The starting design was a 90-residue helical minibinder modelled against a B30.2/SPRY domain-containing protein from jawed vertebrates.

Target sequence: MFLSTVDVTLDPDTAHLQLILSEDWKQVICGDVWRHLPDNPERFDISVCVVGKEGLSSGSFYYEVQLEEKTGWSLGVARESINRKGTIYLNPEDGYWTVMLRNGLYWAGAVSPVPLFLREKPQKVGVFVDHEEGQVSFYNVEARSHIYSFTGYTFTEKLYPFFSPGNNYTGKNSAPLVITPVDITD

Starting binder sequence: MTMKELNELQEIVDKGIEKTLKDIKEAEEKGVSEEDAANLYALLFQLGYLSDLIFNMKAKIKAKGTDKDEKLDKEIENAIKRIEKIIASQ

Folding the sequences together gives this model.
């Protein structure tokens, strides 16, 4: 059985106003200023986050994101009913299953964030979701190694791909997150 | 919060991040377990989050031309309180 792959794109209606998306909705950066757009109910208003356009209510999907020289980012999935306004805490109880780079360390999102000590710095991260098995797993694509897995959950809502390029920190973190094609050679 | 107040807070947070990273490195050199250093990791994470809020508020001030934002002020205050709680639990 092959791992399912999905053509994942970003949903501009959910993007924080500081985020700039590419025309094909595959790349995101955090810009220098807030754009002048309405504050939609589905838009993140404090955290520089965005979700994918399509969610998964059953089965599994897999996507890959290129990180390049970024010094901060968050990736994973979020349930449909997340609170997108105010302080966002990236933990499963609040509807987020994520891995992130922040302040020179890698973390798995939790009420008490779990530091991850990776042998190799990932340049591209793969995210696998199995809705029925209650699993979200993260991989270093180039090293072909496992990063972290969330297991034993019961998913009752759609799960959307979740992205944050992080603040650009006056240019120090200006490289994009890039959703890249998945190698189908399995 | 004004741009001046945000810049001052950012300096405090940057120094806090630097110190916490140093403390984590020292704990690792002494063989302190992840569990025993848990408050240091929690502190580092929350300082990073507060730093993100400061950058977000600065960007909003530049875009809107005003430093009046009760919602963002409250979020910054809440982040400070979480950091204080972690420090007090050590």
């Amino acid at each position: 059985m092959f791992l399912s792959t999905v053509d994942v794109t970003l949903d501009p209606d959910t993007a924080h106003l500081q985020l700039i998306l590419s025309e094909d909705w595959k790349q995101v950066i955090c810009g220098d200023v807030w754009r002048h757009l309405p504050d939609n109910p589905e838009r993140f208003d404090i955290s520089v986050c965005v979700v994918g356009k399509e969610g998964l209510s059953s089965g599994s999907f897999y996507y890959e994101v290129q990180l390049e020289e970024k010094t901060g980012w968050s990736l994973g999935v979020a349930r449909e009913s997340i609170n997108r306004k105010g302080t966002i805490y990236l933990n499963p109880e609040d509807g987020y299953w994520t891995v992130m780079l922040r302040n020179g360390l890698y973390w798995a999102g939790a009420v008490s964030p779990v530091p991850l000590f990776l042998r190799e710095k990932p340049q591209k991260v793969g995210v696998f979701v199995d809705h029925e098995e209650g699993q979200v797993s993260f991989y270093n694509v180039e090293a072909r190694s496992h990063i972290y897995s969330f297991t034993g959950y019961t998913f009752t809502e759609k799960l959307y791909p979740f992205f944050s390029p992080g603040n650009n920190y006056t240019g120090k973190n200006s490289a994009p997150l890039v959703i890249t094609p998945v190698d189908i050679t399995d | 919060m004004t741009m001046k107040e945000l810049n001052e807070l950012q300096e405090i947070v940057d120094k806090g991040i630097e110190k916490t990273l140093k403390d984590i490195k020292e704990a690792e050199e002494k063989g302190v377990s992840e569990e025993d250093a848990a408050n240091l990791y929690a502190l580092l994470f929350q300082l990073g989050y507060l730093s993100d809020l400061i950058f977000n508020m600065k960007a909003k001030i530049k875009a809107k031309g005003t430093d009046k934002d009760e919602k963002l002020d409250k979020e910054i205050e809440n982040a400070i309180k979480r950091i204080e709680k972690i420090i007090a639990s050590q």

The binder's second helix formed most of the interface. Its Tyr41, Leu44 and Phe45 covered the target strands around Trp107, its Asp52 paired with target Arg102, and its far end lay against the target loop bearing Trp34. Helix 1 touched target Asn103, while helix 3 reached target Ile46 and Thr87.

All structures here, and every rise, fall or lack of change in affinity, were computational estimates rather than measurements. Each round was compared with the reference, the best design up to that point.

## Round 1: Asp52

The first edit put threonine in place of binder Asp52, which formed a salt bridge with target Arg102 and hydrogen bonds with target Asn167 and Tyr169. Predicted affinity fell sharply. The variant could not be placed reliably on the target, probably because a short, neutral side chain could not replace the charge pair.

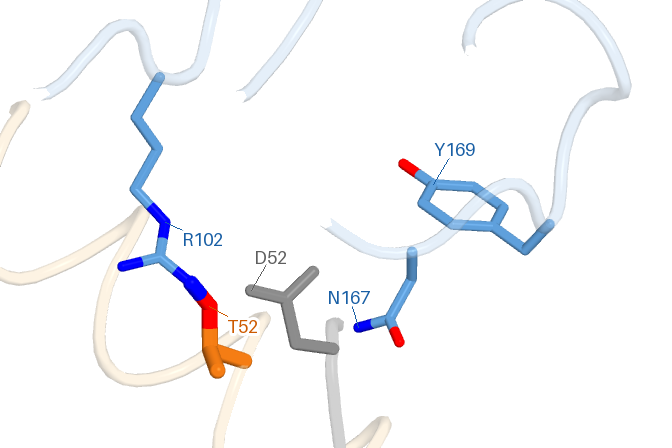
Threonine (orange) in place of binder Asp52 (gray), with target Arg102, Asn167 and Tyr169 (blue). Here and below, any dashes link polar atoms that lie close in one sampled model; the text follows the consensus of the predictions, so the two can differ.

## Round 2: Lys64

Phenylalanine went in place of binder Lys64, a helix 2 residue with no lasting target contact. Predicted affinity rose, and the edit was carried forward. The ring lay against target Trp34 and His36, and binder Tyr49 gained a hydrogen bond to the backbone of target Leu90. Aromatic packing, removal of the lysine's charge or shifts elsewhere could each have contributed.

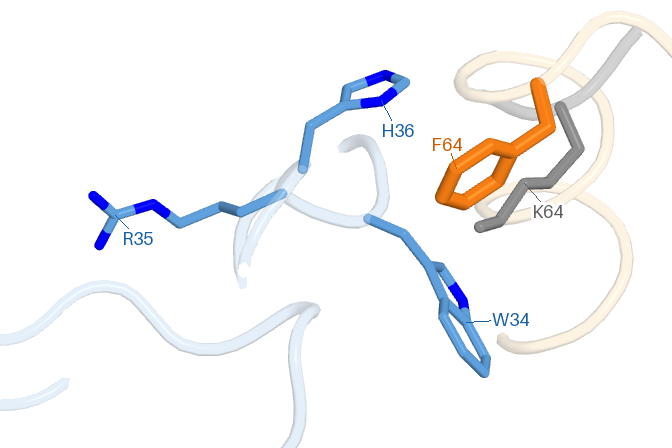
Phenylalanine in place of binder Lys64, with target Trp34, Arg35 and His36.

## Round 3: Asp52

This round tried glutamate in place of binder Asp52, the partner of target Arg102, Asn167 and Tyr169. Predicted affinity held steady, so aspartate stayed. Glutamate kept the salt bridge but lost the hydrogen bonds. Taken with the threonine result, this suggested that the negative charge mattered most.

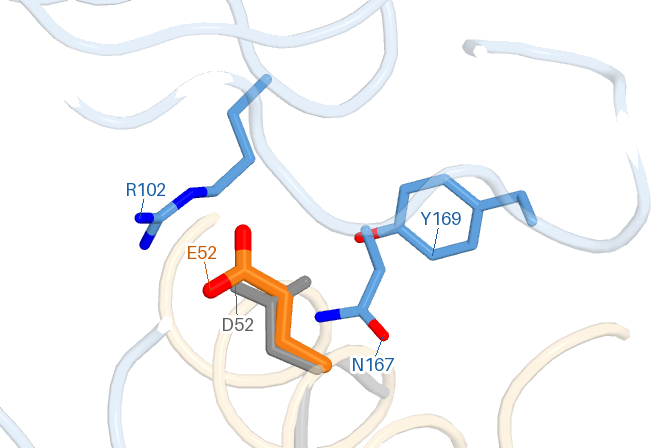
Glutamate in place of binder Asp52, with target Arg102, Asn167 and Tyr169.

## Round 4: Phe55

Helix 2 received tryptophan in place of Phe55, which rested against target Asn167 and Tyr169. There was little change in predicted affinity, and the reference stood. The larger ring kept those neighbours and reached target Thr170, so phenylalanine apparently already covered the useful part of this loop.

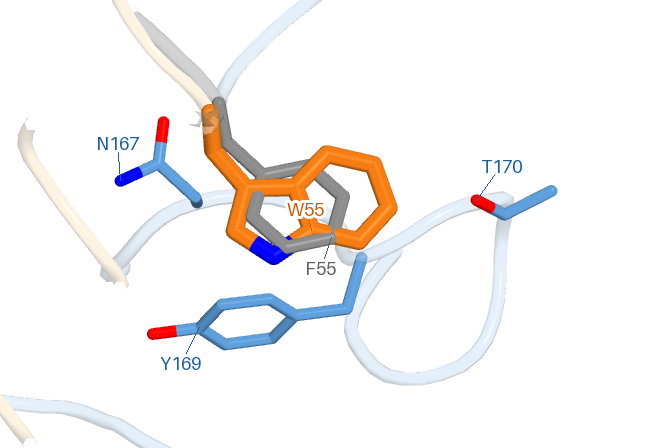
Tryptophan in place of binder Phe55, with target Asn167, Tyr169 and Thr170.

## Round 5: Glu75

On helix 3, aspartate went in place of Glu75, which touched target Gly86 and hydrogen-bonded to the backbone and side chain of target Thr87. A rise in predicted affinity made this the new reference. Asp75 sat against Thr87 and still hydrogen-bonded to it, while binder Phe45 and Gln46 gained contacts with target Tyr89. The shorter acid may have let the binder settle better against this loop.

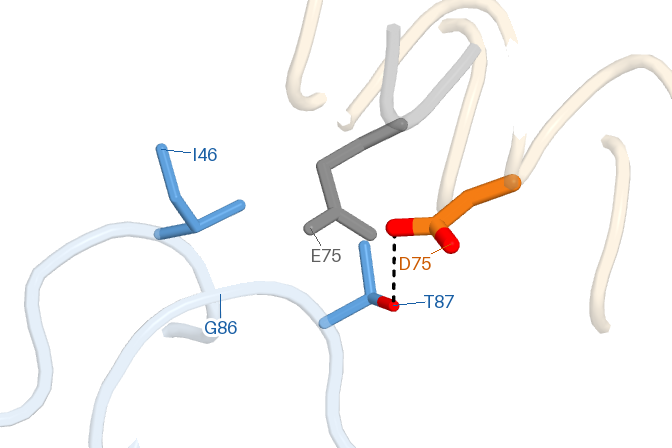
Aspartate in place of binder Glu75, with target Ile46, Gly86 and Thr87.

## Round 6: Asn56

The edit was valine in place of Asn56, a helix 2 residue that touched target Ile46 and hydrogen-bonded to target Asn167. Predicted affinity stayed level, leaving the reference unchanged. Valine instead met target Trp34, through packing and a backbone hydrogen bond, in what seemed an even trade.

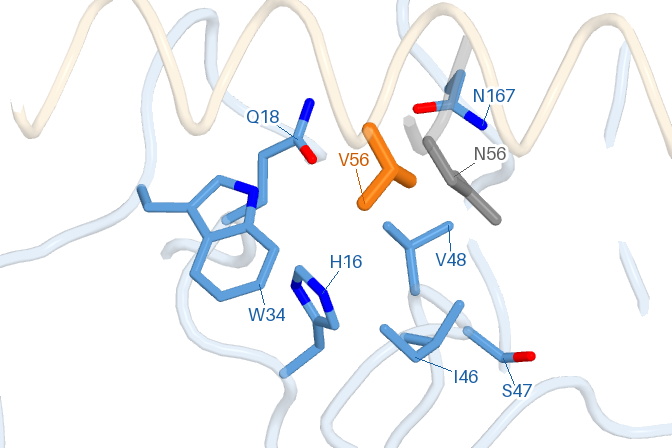
Valine in place of binder Asn56, with target residues including Trp34, Ile46 and Asn167.

## Round 7: Met3

Isoleucine was put in place of binder Met3, which sat early in helix 1 without a stable target contact. The edit was neutral for predicted affinity and was not kept. Isoleucine also lay away from the interface, which likely explained the result.

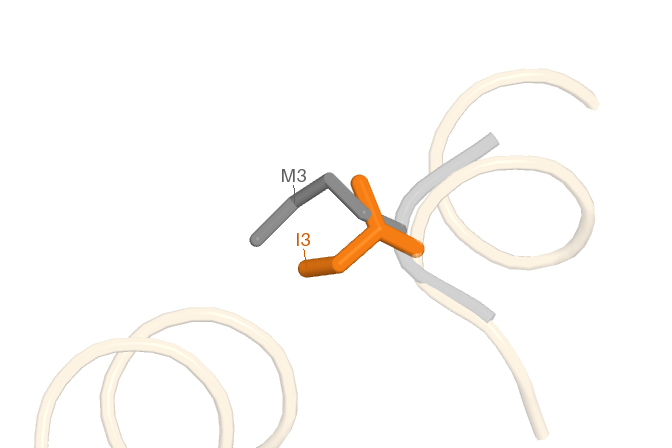
Isoleucine in place of binder Met3, with no target residue near enough to draw.

## Round 8: Lys60

This variant carried threonine in place of Lys60, which leaned from helix 2 onto target Trp34. Predicted affinity fell steeply. Threonine only grazed target Ile46, and binder Asn56 lost its hydrogen bond to target Asn167. Lysine's long hydrocarbon stem and charged tip both suit an aromatic face, and threonine was probably too short to stand in.

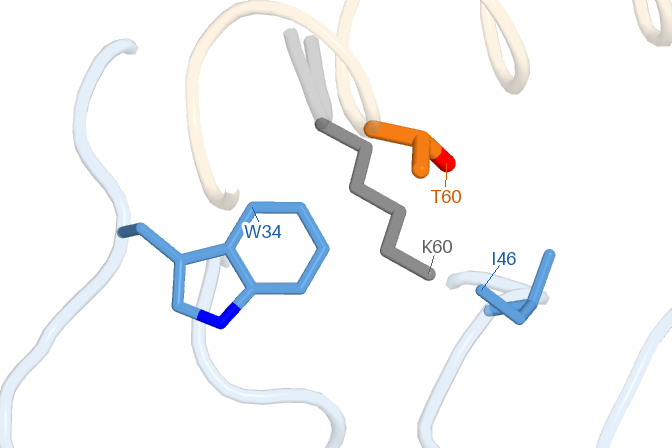
Threonine in place of binder Lys60, with target Trp34 and Ile46.

## Round 9: Tyr41 and Ala63

Two helix 2 edits came together: isoleucine in place of Tyr41 and threonine in place of Ala63. The tyrosine had spanned target Leu105, Trp107, Pro115 and Phe117, while the alanine touched target Trp34 and made a backbone hydrogen bond to target His36. The pair brought a large fall in predicted affinity.

Ile41 reached only Trp107 and Pro115, while Thr63 contacted Trp34 and His36 and hydrogen-bonded to the Trp34 backbone. Reduced hydrophobic coverage or extra bulk beside the loop could have been responsible, but neither edit was tested alone.

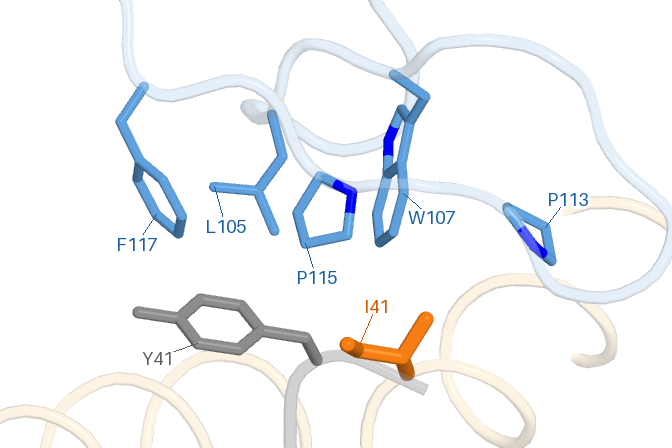
Isoleucine in place of binder Tyr41, with target Leu105, Trp107, Pro113, Pro115 and Phe117.

## Round 10: Phe64

Serine went in place of binder Phe64, whose ring lay on target Trp34 and His36. Predicted affinity hardly moved, and phenylalanine was retained. Serine made no lasting target contact, so the ring's packing appeared dispensable. The gain in round 2 may have owed more to removing lysine, although the reference had since changed.

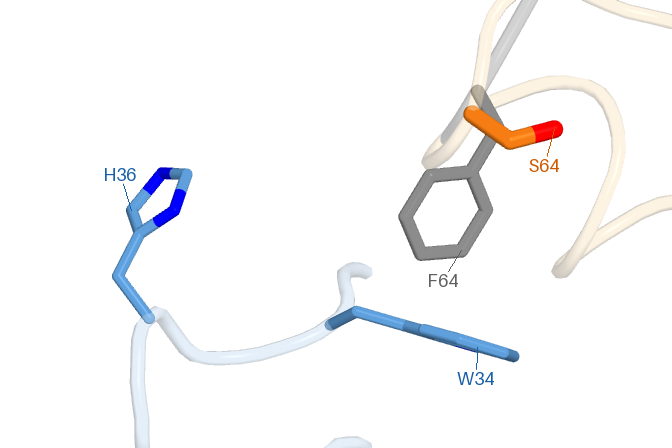
Serine in place of binder Phe64, with target Trp34 and His36.

## Round 11: Tyr49

Next came arginine in place of Tyr49, a helix 2 residue then touching target Tyr89. With predicted affinity about the same, the reference remained. Arginine kept that contact but brought a like charge near target Arg102. A new hydrogen bond from binder Ser51 to target Tyr169 may have offset any repulsion.

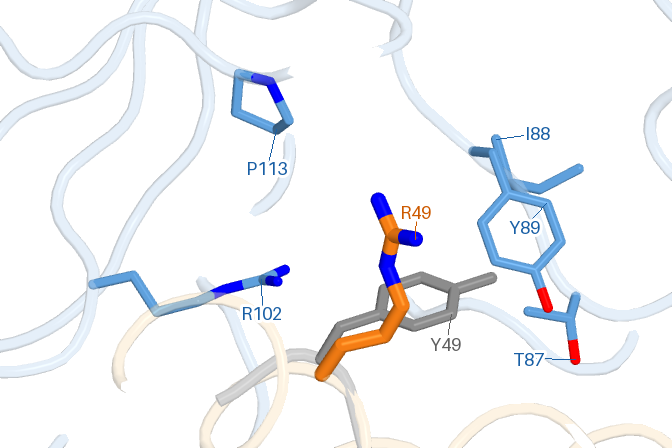
Arginine in place of binder Tyr49, with target residues including Tyr89 and Arg102.

## Round 12: Tyr49

Methionine was tried in place of binder Tyr49, beside target Tyr89. Predicted affinity was essentially unchanged, and tyrosine stayed. Methionine touched both Tyr89 and Arg102 of the target. The position seemed to accept quite different side chains that were long enough to reach Tyr89.

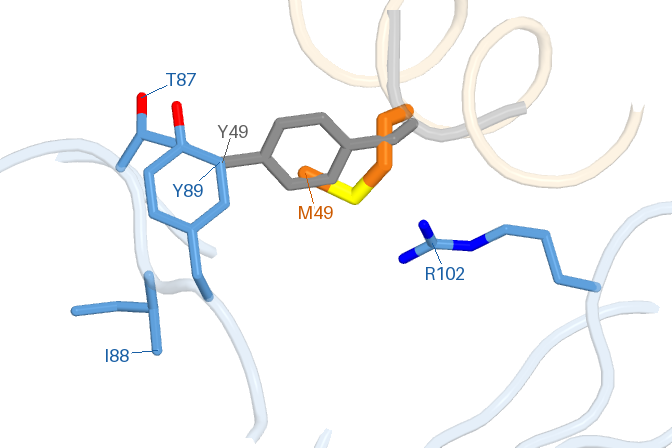
Methionine in place of binder Tyr49, with target Thr87, Ile88, Tyr89 and Arg102.

## Round 13: Leu53

Helix 2 took lysine in place of Leu53, which nestled against target Thr87. Predicted affinity fell. Lysine found no consistent target partner, and binder Asn56 lost touch with target Ile46. A flexible, charged side chain was probably a poor substitute for leucine's nonpolar packing.

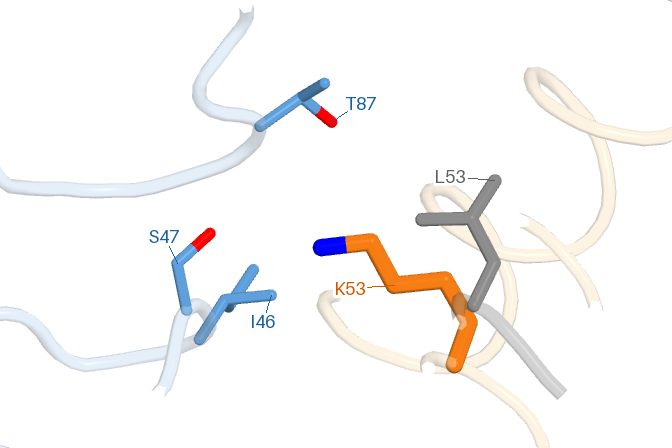
Lysine in place of binder Leu53, with target Ile46, Ser47 and Thr87.

## Round 14: Gly48

Glutamate went in place of Gly48, where helix 2 lightly brushed target Arg102, Asn103 and Tyr169. The result was a fall in predicted affinity. Glutamate made only glancing contact with target Arg102, Asn103 and Trp107, and binder Asp52 lost its salt bridge. The added bulk and charge likely disturbed that pairing without replacing it.

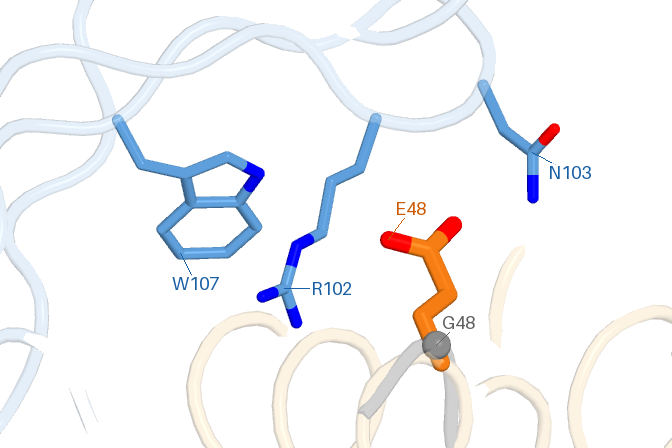
Glutamate in place of binder Gly48, with target Arg102, Asn103 and Trp107.

## Round 15: Phe45 and Asn56

This round combined methionine in place of binder Phe45 with valine in place of binder Asn56. The phenylalanine had contacted target Tyr89, Met100, Trp107 and Pro113, and the asparagine target Ile46 and Asn167. Predicted affinity rose, and both edits were kept.

Met45 lay against target Met100, Arg102, Trp107 and Pro113, Val56 again met target Trp34, and binder Tyr49 regained its hydrogen bond to the backbone of target Leu90. Valine alone had been neutral on the same reference, which pointed to methionine, by itself or in concert with valine. Its flexible chain may have fitted the strand surface better than a rigid ring.

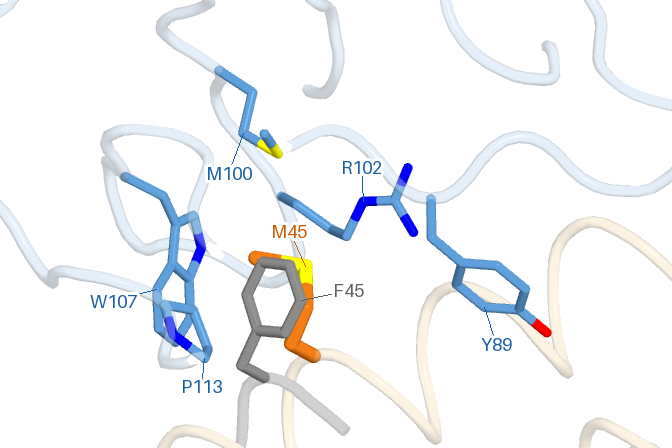
Methionine in place of binder Phe45, with target Tyr89, Met100, Arg102, Trp107 and Pro113.

## The resulting design

The round 15 variant was the best overall, with predicted affinity far above that of the start. It carried methionine in place of Phe45, valine in place of Asn56, phenylalanine in place of Lys64 and aspartate in place of Glu75, and its interface was predicted with confidence.

Final binder sequence: MTMKELNELQEIVDKGIEKTLKDIKEAEEKGVSEEDAANLYALLMQLGYLSDLIFVMKAKIKAFGTDKDEKLDKDIENAIKRIEKIIASQ

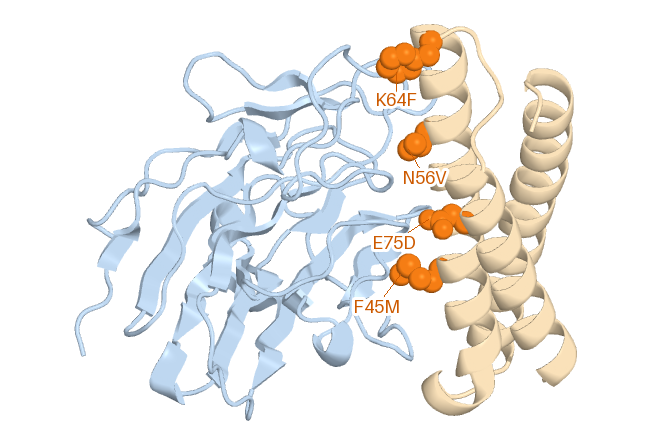
The final complex, with the target pale blue, the binder pale orange and side chains that differ from the start as orange spheres.

## What the predictions favored

The predictions favored a helix with an acid at binder position 52 facing target Arg102, flanked by nonpolar packing. On one side, binder Tyr41, Leu44 and a flexible Met45 covered the strands around target Trp107. On the other, the long side chain of binder Lys60 lay on target Trp34. Target Thr87 was best served by leucine at binder position 53 and a short acid at 75, and either aromatic ring tried at 55 suited target Tyr169.

Binder positions 3, 49 and 56 tolerated the alternatives tried, and 64 accepted phenylalanine or serine. The predictions argued against removing the charge at 52, shortening 60 to threonine, placing lysine at 53 or 64, putting glutamate at 48, and combining isoleucine at 41 with threonine at 63.